# Reading an antibody interface on a nucleotidyl transferase domain

## The target and its site

The target is a polymerase nucleotidyl transferase domain-containing protein from *Hymenobacter*, possibly one domain of a longer chain. Proteins of this family typically transfer nucleotides onto other molecules.

Target: MITEEQIQAIVQRIVAGYQPDRIILFGSYAYGTPTEDSDLDLLVIKAGIGPERAERAIAVRRLLRGAGAPMDILVRTPTEVATAAAVRFTIEAQALNEGRILYAAA

The binder is an antibody Fv, made of a heavy-chain variable domain (VH) and a light-chain variable domain (VL). Residues are numbered sequentially along each chain, not by an antibody scheme.

Starting design: VH: EVKLEESGGGLVQPGRSMKLSCVASGFTLSNKLINWVRQSPEKGLEWIAQINSYKHDYETYYSDSVKGRFTISRDDSKSSVYLQMKNLRSEDMGIYYCTWVTIRASNWGQGTSVTVSS VL: DVVMTQTPLSLPVSLGDQASISCRSSQSLLFDDDDLFLHWYLQKPGQSPKLLIHRASIRASGVPDRFSGSGSGTDFTLKISRVEAEDLGVYFCSQLLTLPITFGGGTKLELK

In silico complex, binder last:
């Protein structure tokens, strides 16, 4: 299972290499129910990025090579998050309502 | 351990009222969106009602089959969600579950049985 | 309301058989060209439904790899590669893209 110390290290790699606006932890690690097989679920929010979601996710995953944990990383703009959060059961809605903010730019 | 536990079901006559309770443990209820779903042999699984968290002003939604008769509510200080059922009909008979559902996860209680007997 | 149609309603099998269950939605469950808002559940006798598959194809934690899901925006399939005794029960699909949340009518997997 991934420790809080490992989570913070992952956050700092993303902050340093990608300069996001926010990082939100969701899923079982945010809710206190992780197992050995659980993914670390991260929503990375950054304005002004290109439209290809796969390319965004690849860019962030490259910063985390060797982090030693299974991860599910979603990279979204603030506008994309706002649109998706209006749909009740989206990952974005759940992350905003139930997630834990790991990073927010000043 | 994440747990949802329903109670308050039983036998009730048509036209009468009943209040169901759902107690959450092992997780924080206050920021969760909670549903009631019922199951009957005739209609299968049927979503009934939903209550949102404090972040959305506790907004509520109801299926057309119960709108005006049922009221969903919550008391986060007691980690509880309620379903007040008024003017019960035979078609309301079934097992009632409270649920916490997301696109990636689904947590259901064990259910409480409601029998409407004329 | 989004109508969920399951076939077959009953699926008699022998242990070790492959099983295949179909679910069709009246509207696309694809959101934003990304996620499919479809769950598969198994309900064993005397129990509440348990999540097997989310987002049409992703196994929930602890679900054996003999279960697999696939599908497109309106047509979905659950497969069990080798049925075991613990797999018997009623399978439901469900959509949660829009309210009301709606469920398929169920498929009873039972021994021949």
């Amino acid at each position: 299972m991934i420790t809080e110390e490992q989570i913070q290290a992952i956050v700092q790699r993303i902050v340093a290499g990608y300069q996001p606006d926010r990082i939100i932890l969701f899923g079982s690690y945010a809710y206190g129910t992780p197992t050995e097989d659980s993914d670390l679920d991260l929503l990375v929010i950054k304005a002004g990025i290109g439209p290809e979601r796969a390319e965004r996710a690849i860019a962030v995953r490259r910063l985390l090579r060797g982090a030693g944990a299974p991860m599910d990383i979603l990279v979204r703009t603030p506008t994309e998050v706002a649109t998706a959060a209006a749909v009740r059961f989206t990952i974005e809605a759940q992350a905003l309502n139930e997630g834990r903010i790991l990073y927010a730019a000043a | 351990e994440v747990k949802l536990e329903e109670s308050g079901g039983g036998l009730v006559q048509p036209g009468r009222s009943m209040k169901l309770s759902c107690v959450a443990s092992g997780f924080t209820l206050s920021n969760k969106l909670i549903n009631w779903v019922r199951q009957s042999p005739e209609k299968g699984l049927e979503w009934i009602a939903q209550i949102n968290s404090y972040k959305h002003d506790y907004e509520t939604y109801y299926s057309d089959s119960v709108k005006g008769r049922f009221t969903i509510s919550r008391d986060d200080s007691k980690s509880s969600v309620y379903l007040q059922m008024k003017n019960l009909r035979s078609e309301d008979m079934g097992i009632y579950y409270c649920t916490w559902v997301t696109i990636r996860a689904s947590n259901w209680g064990q259910g409480t049985s409601v029998t409407v007997s004329s | 309301d989004v109508v969920m149609t399951q076939t077959p309603l009953s699926l008699p099998v022998s242990l070790g058989d492959q099983a295949s269950i179909s679910c069709r939605s009246s509207q696309s469950l694809l959101f934003d060209d990304d996620d499919l808002f479809l769950h598969w559940y198994l309900q064993k006798p005397g129990q509440s439904p348990k999540l097997l598959i989310h987002r049409a194809s992703i196994r929930a934690s602890g679900v054996p790899d003999r279960f697999s899901g696939s599908g497109s925006g309106t047509d979905f399939t659950l497969k069990i590669s080798r049925v075991e005794a613990e797999d018997l029960g009623v399978y439901f699909c469900s959509q949660l893209l829009t309210l009301p949340i709606t469920f398929g009518g169920g498929t009873k997997l039972e021994l021949k």

Everything below is computed, not measured: the structures are modelled, and each change in binding is a structure prediction model's own judgement of the interface.

The site mixes several surfaces. A loop running through V87, R88, F89 and T90 offers both grease and a positive charge. A helix carries I91, Q94, L96, N97 and E98. Two acids, D41 and D72, lie on strands, and two bases, R53 and R76, sit nearer the light chain. In the starting model, VH covers the helix, the acids and part of the loop, while VL covers the rest of the loop and the two arginines.

## The F89 loop, the acidic pair and the helix end

Trial 1 makes two substitutions in VL, F31Y in CDR1 and L97F in CDR3. Binding is predicted to deteriorate versus the parent sequence. F31 had packed against A84, V87 and T90 of the target, while L97 only grazed V87. Neither Y31 nor F97 settles into a position the model trusts. One possible reason is that the added hydroxyl and the bulkier ring are hard to fit here, but the pair cannot be separated.

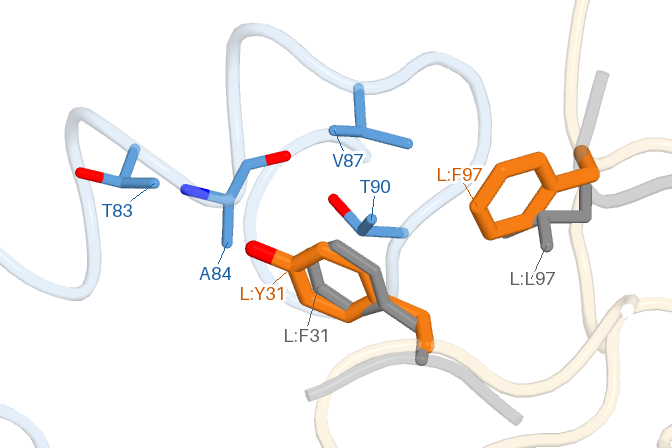
VL F31Y and L97F near T83, A84, V87 and T90 of the target, with old side chains in gray, new ones in orange and target residues in blue. Only one of the repeated predictions is pictured each time, with dashes for its possible hydrogen bonds; only those that persist from model to model count as bonds in the text.

Trial 2 is a single substitution in VH CDR3, R104M. With it in place, the binder plausibly binds the target about the same, by prediction. R104 had formed salt bridges with D41 and D72 and packed on F26 and I91. M104 keeps the packing and gives up the charge pairing, while VL R55 swings into a salt bridge with D72 and packs on I91. That new contact may help offset the loss. The parent sequence stays unchanged.

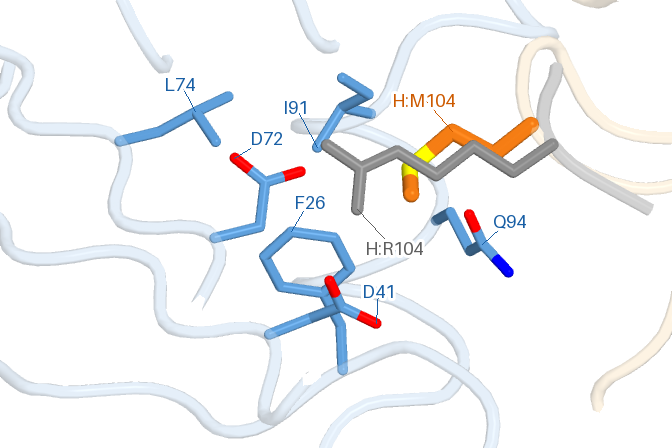
VH R104M with F26, D41, D72, L74, I91 and Q94 of the target.

Trial 3 pairs two VH substitutions, K55T in CDR2 and V101G in CDR3. The takeaway for K55T + V101G: predicted binding deteriorates by a large margin. K55 had reached the end of the target helix, hydrogen bonding to the backbone of L96 and N97 and packing on N97. V101 had made only slight contact with F89. Neither replacement is placed with confidence. Threonine is much shorter than lysine, which may cost the helix-end contacts, though the glycine could share the blame.

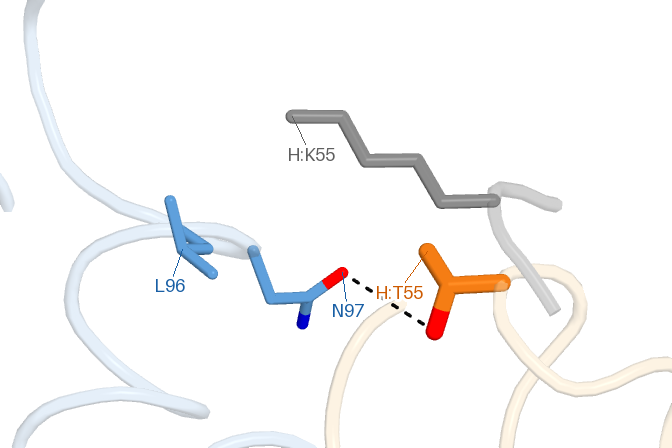
VH K55T at L96 and N97 of the target.

Trial 4 substitutes L33V in VH CDR1. Against the parent sequence, it is predicted to leave a poorer binder. L33 had packed on R88 and F89 of the target, and V33 has no dependable position there. Valine is still hydrophobic but smaller, so a likely reason is that it fills less of the space beside the loop.

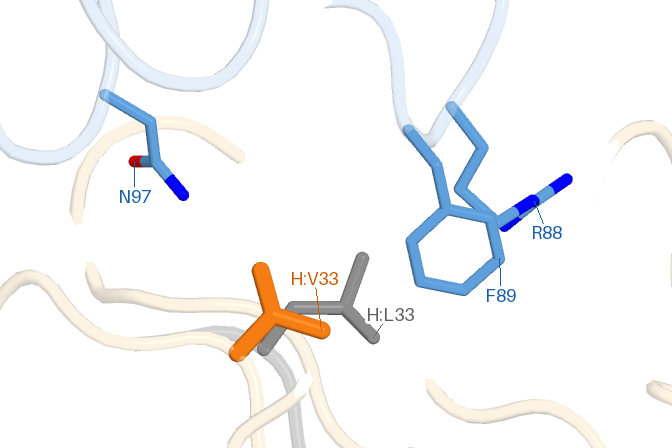
VH L33V beside R88, F89 and N97 of the target.

## The helix end again, and the light-chain arginines

Trial 5 combines K55T in VH CDR2 with R55L in VL CDR2. Binding is predicted to fall far below that of the parent sequence. VH K55 again loses its modelled hold on L96 and N97. VL R55 had merely brushed D72, and L55 is not confidently placed. Losing the long, charged lysine is a plausible cause, but this pair does not isolate it.

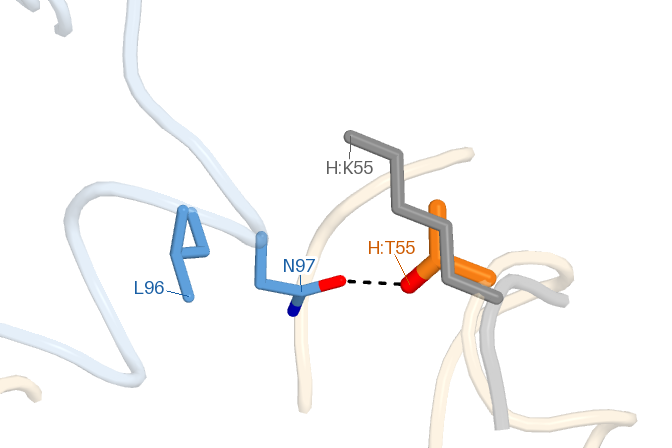
VH K55T at L96 and N97 of the target.

Trial 6 substitutes A60D in VL CDR2. With D60 in place, the binder plausibly binds the target about as well as before, by prediction. Neither the alanine nor the aspartate has a lasting contact with the target. A new charge that meets nothing would be expected to matter little, and the parent sequence carries on as it was.

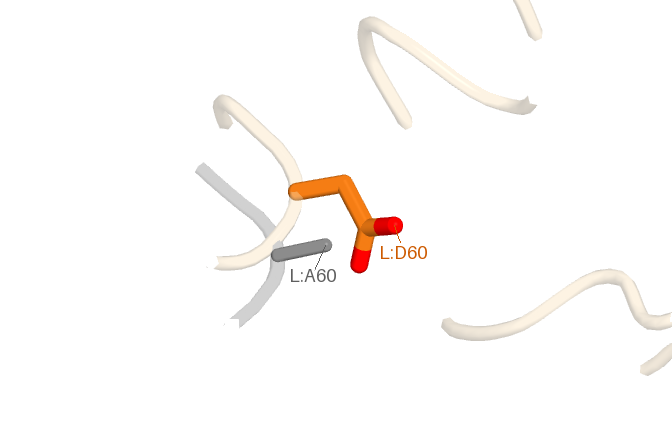
VL A60D, with no target residue close enough to be drawn.

Trial 7 returns to VH CDR2 with K55L, this time alone. The takeaway for K55L is that predicted binding deteriorates. The lysine's hydrogen bonds to the backbone of L96 and N97 are gone, and the leucine has no position the model is sure of. Leucine's side chain is greasy and cannot hydrogen bond, which probably explains the drop. With no partner substitution, this result ties the loss to position 55 itself.

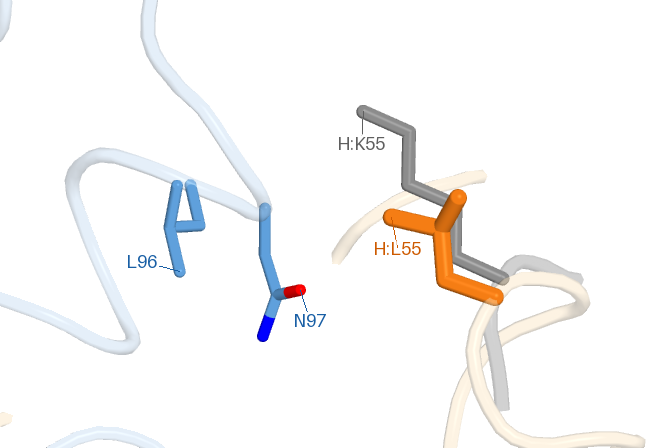
VH K55L at L96 and N97 of the target.

Trial 8 changes two acids in VL CDR1, D32N and D34L. Against the parent sequence, the pair is predicted to leave the binder essentially unchanged. D32 had formed a salt bridge with R53 of the target, and D34 had bridged both R53 and R76. Now N32 scarcely reaches R53, and L34 packs on it without any charge pairing. VH Y61 also loses its hydrogen bond to R88. The contacts alone would suggest a loss, so they don't explain the steady result.

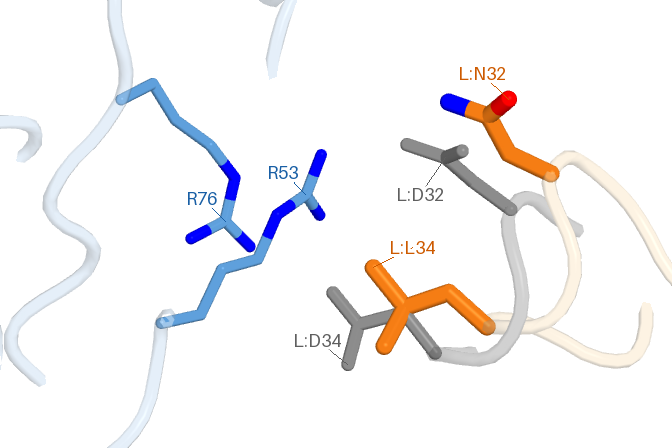
VL D32N and D34L facing R53 and R76 of the target.

Trial 9 joins L33E in VH CDR1 to R55K in VL CDR2. Binding is predicted to be far worse than for the parent sequence. L33 had packed on R88 and F89, and E33 finds no trusted position. VL K55 keeps the positive charge of R55 but is also placed without confidence. A charged side chain in a spot that had held leucine against F89 is a plausible problem, even with R88 nearby, though the two changes came together.

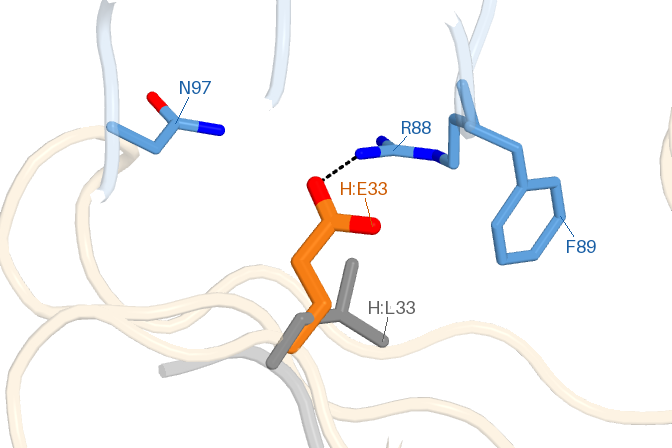
VH L33E beside R88, F89 and N97 of the target.

## The light-chain edge and the I91 patch

Trial 10 makes two VL substitutions, R55E in CDR2 and L97A in CDR3. With both in place, the binder plausibly binds the target about the same, by prediction. R55 had little contact with D72, and E55 has little with I91. L97 gives up a faint touch on V87, and A97 makes no lasting contact. VL D35 now sits near E92 of the target, a like-charge pairing that could be slightly unfavorable. Little contact was at stake, which may be why little changes.

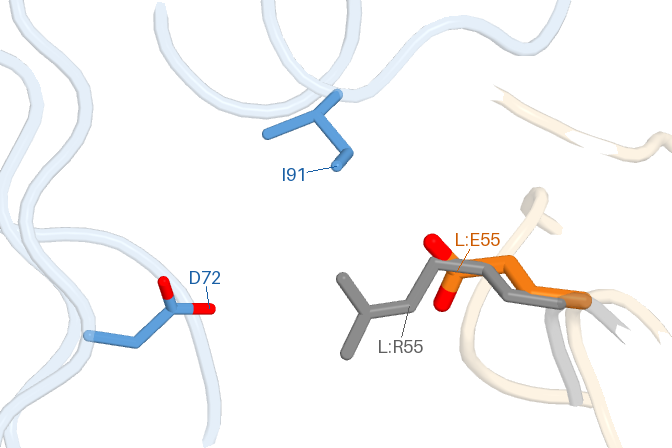
VL R55E near D72 and I91 of the target.

Trial 11 trims two hydrophobic side chains, I103A in VH CDR3 and I101V in VL CDR3. The takeaway for I103A + I101V is that predicted binding holds steady. A103 still packs on I91 of the target, and its backbone now hydrogen bonds with the backbone of F89. V101 still packs on F89, as I101 did. Both replacements remain hydrophobic, which probably helps them keep these contacts.

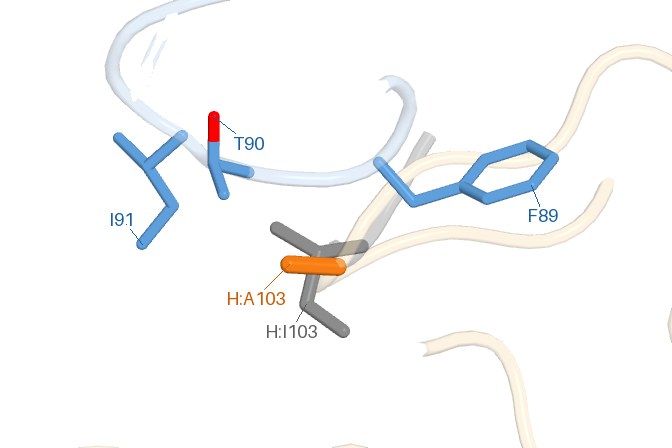
VH I103A near F89, T90 and I91 of the target.

Trial 12 pairs Q50I in VH CDR2 with D34E in VL CDR1. Against the parent sequence, the pair is predicted to leave a better binder. Q50 had hydrogen bonded to R88, whereas I50 packs on F89. E34 keeps the salt bridges with R53 and R76 and adds packing on R53. VL F37 gains V87, while VH L33 loses its packing on F89. A greasier neighbor for F89 and a longer acid for the arginines both suit the site, but their shares can't be told apart. Both substitutions carry forward into the new parent sequence.

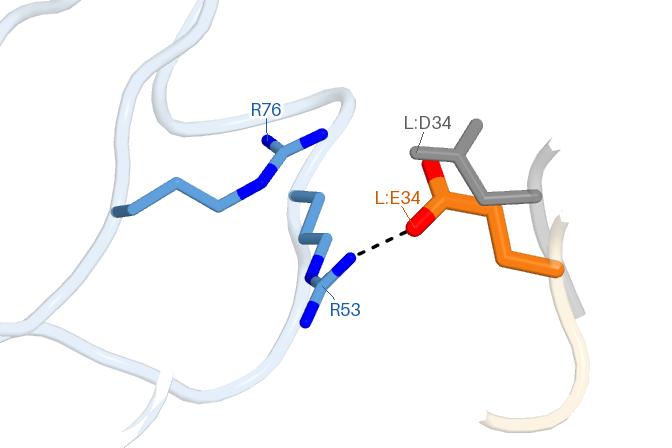
VL D34E facing R53 and R76 of the target.

## The heavy-chain CDR3 and its neighbors

Trial 13 joins K55N in VH CDR2 to L96P in VL CDR3. Binding is predicted to deteriorate sharply versus the new parent sequence. K55 had held L96 and N97 at the helix end, and VL L96 had packed on F89 of the target. Neither N55 nor P96 is modelled with confidence. Asparagine is polar but shorter than lysine and uncharged, which may be part of the trouble. The proline could be as well.

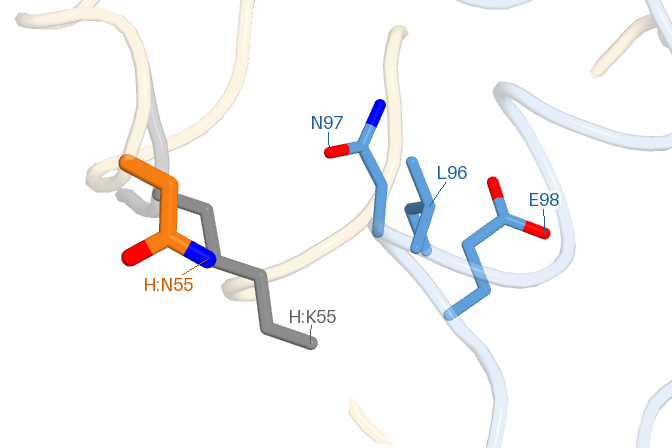
VH K55N near L96, N97 and E98 of the target.

Trial 14 changes two VH CDR3 residues, V101A and R104Y. With both in place, the binder plausibly binds the target far worse, by prediction. In this parent, V101 packs on F89, while R104 bridges D41 and D72 and packs on I91. The model is unsure where either A101 or Y104 sits. Tyrosine has no positive charge to pair with the acids and is a bulky ring, so it may fit poorly, but the smaller alanine changed at the same time.

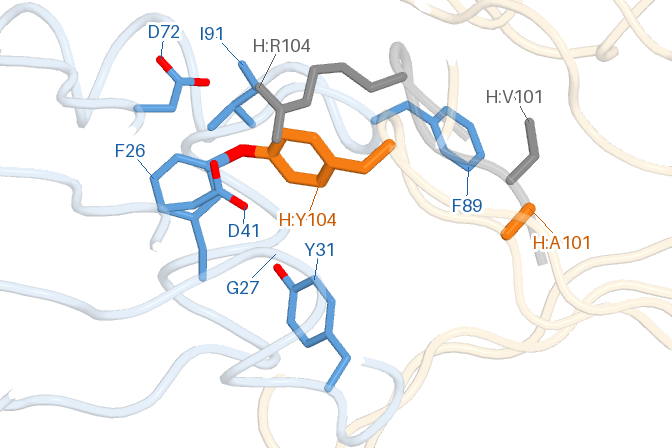
VH V101A and R104Y near F26, G27, Y31, D41, D72, F89 and I91 of the target.

Trial 15 substitutes H56S in VH CDR2 and W100T in VH CDR3. The takeaway for H56S + W100T is that predicted binding deteriorates. H56 had hydrogen bonded to N97, and S56 has only a passing contact with it. W100 had packed on Y31 and hydrogen bonded to E98, and T100 keeps no stable contact at all. Losing a large aromatic surface is a likely contributor, alongside the weakened contact at N97.

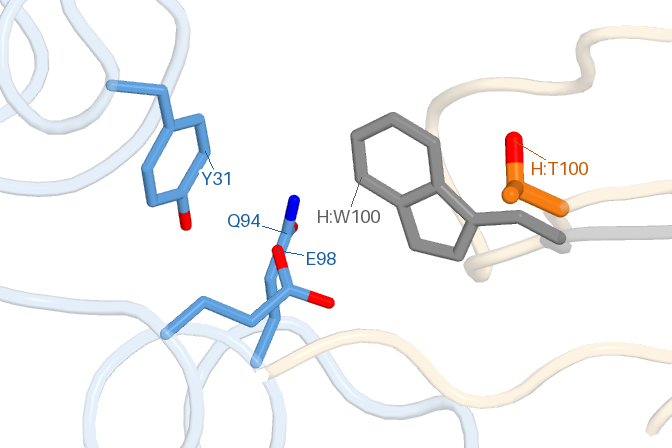
VH W100T near Y31, Q94 and E98 of the target.

Trial 16 puts R104M, seen earlier, into the current parent sequence. Against that parent, it is predicted to leave a better binder. The salt bridges with D41 and D72 go, along with the packing of V101 on F89. In exchange, M104 packs on both F26 and I91, and VH T102 gains a hydrogen bond to Q94. Methionine's hydrophobic side chain suits F26 and I91, though the contacts don't settle why the same substitution was neutral before. M104 carries forward.

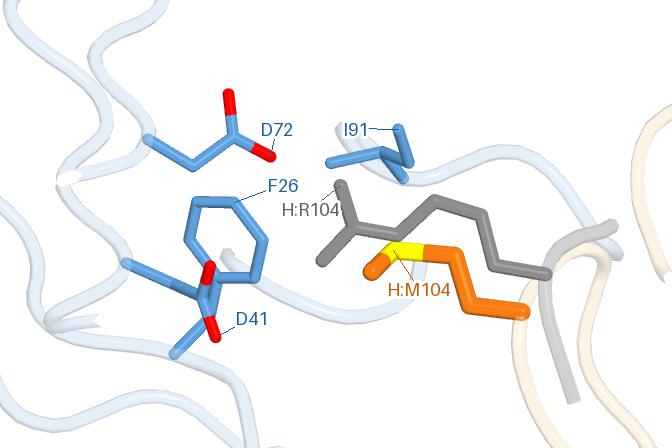
VH R104M with F26, D41, D72 and I91 of the target.

Trial 17 substitutes S106A, also in VH CDR3. Predicted binding holds about level with the parent sequence. Neither serine nor alanine has a lasting contact with the target. K55 loses its hydrogen bond to the backbone of L96, a small shift elsewhere that apparently costs little. With no direct contact to lose, a neutral result is unsurprising, and S106 stays.

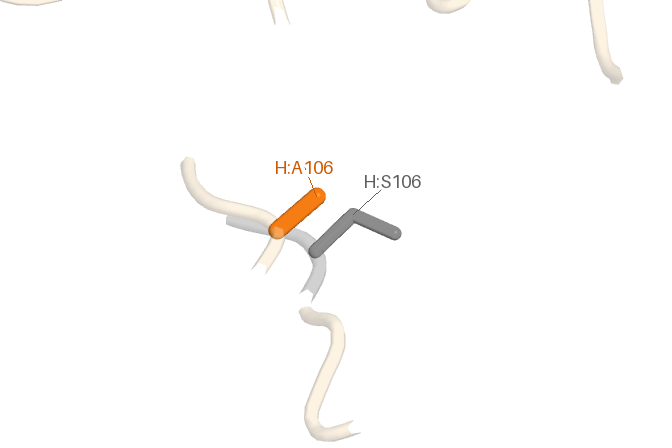
VH S106A, with no target residue close enough to be drawn.

Trial 18 pairs L33M in VH CDR1 with I103L in VH CDR3. With both in place, the binder plausibly binds the target better, by prediction. L33 had packed on R88 alone in this parent, and M33 packs on both R88 and F89. L103 still packs on I91, but the backbone hydrogen bond with F89 is lost, as is T102's bond to Q94. Methionine is long and hydrophobic, which may let it cover more of the loop. The leucine's share is unknown. Both substitutions carry forward.

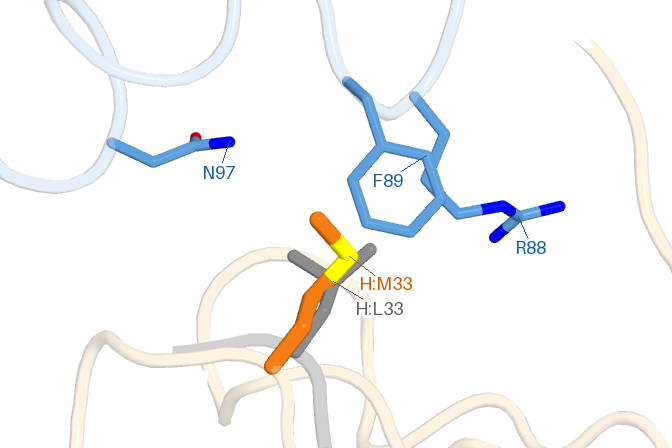
VH L33M beside R88, F89 and N97 of the target.

That was the last trial, and its result is the overall best design. It differs from the start by L33M, Q50I, I103L and R104M in VH and D34E in VL. It is predicted to bind far better than the starting design, with moderate confidence in the modelled interface.

Final design: VH: EVKLEESGGGLVQPGRSMKLSCVASGFTLSNKMINWVRQSPEKGLEWIAIINSYKHDYETYYSDSVKGRFTISRDDSKSSVYLQMKNLRSEDMGIYYCTWVTLMASNWGQGTSVTVSS VL: DVVMTQTPLSLPVSLGDQASISCRSSQSLLFDDEDLFLHWYLQKPGQSPKLLIHRASIRASGVPDRFSGSGSGTDFTLKISRVEAEDLGVYFCSQLLTLPITFGGGTKLELK

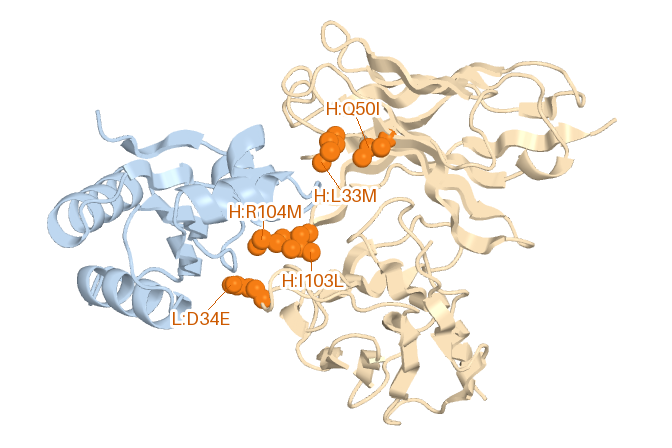
The whole final complex, with the target in pale blue, the binder in pale orange and the side chains that differ from the start as orange spheres.

## What this target wants from a binder

The predictions favor a greasy VH surface against the F89 loop and I91. Position 33 wants a long, uncharged hydrophobic side chain: valine alone is predicted to weaken binding, glutamate did badly alongside another change, and methionine appears in a winning pair. Isoleucine at 50 and leucine at 103 also come from winning pairs, so their separate value is unproven. At 104, methionine is neutral in one parent and favorable in a later one, so the salt bridges to D41 and D72 look dispensable. Tyrosine there is a poor bet, with the caveat that it was tried only together with V101A.

VH K55 is the clearest position to leave alone. Leucine alone weakens predicted binding, and threonine and asparagine both sit in pairs that fare far worse. The helix end at L96 and N97 seems to want a long side chain that can hydrogen bond. Keeping H56 and W100 is also prudent, since losing both together is predicted to hurt.

On VL, an acid at 34 suits R53 and R76, and glutamate is part of a winning pair. Even so, removing the acids at 32 and 34 together is predicted to be neutral, so those salt bridges are helpful at most, not proven essential. F31 and L96 are best kept as hydrophobic contacts, though both were tested only in pairs. VL A60 and VH S106 tolerate the single changes tried, which makes them places to adjust other properties rather than to seek affinity.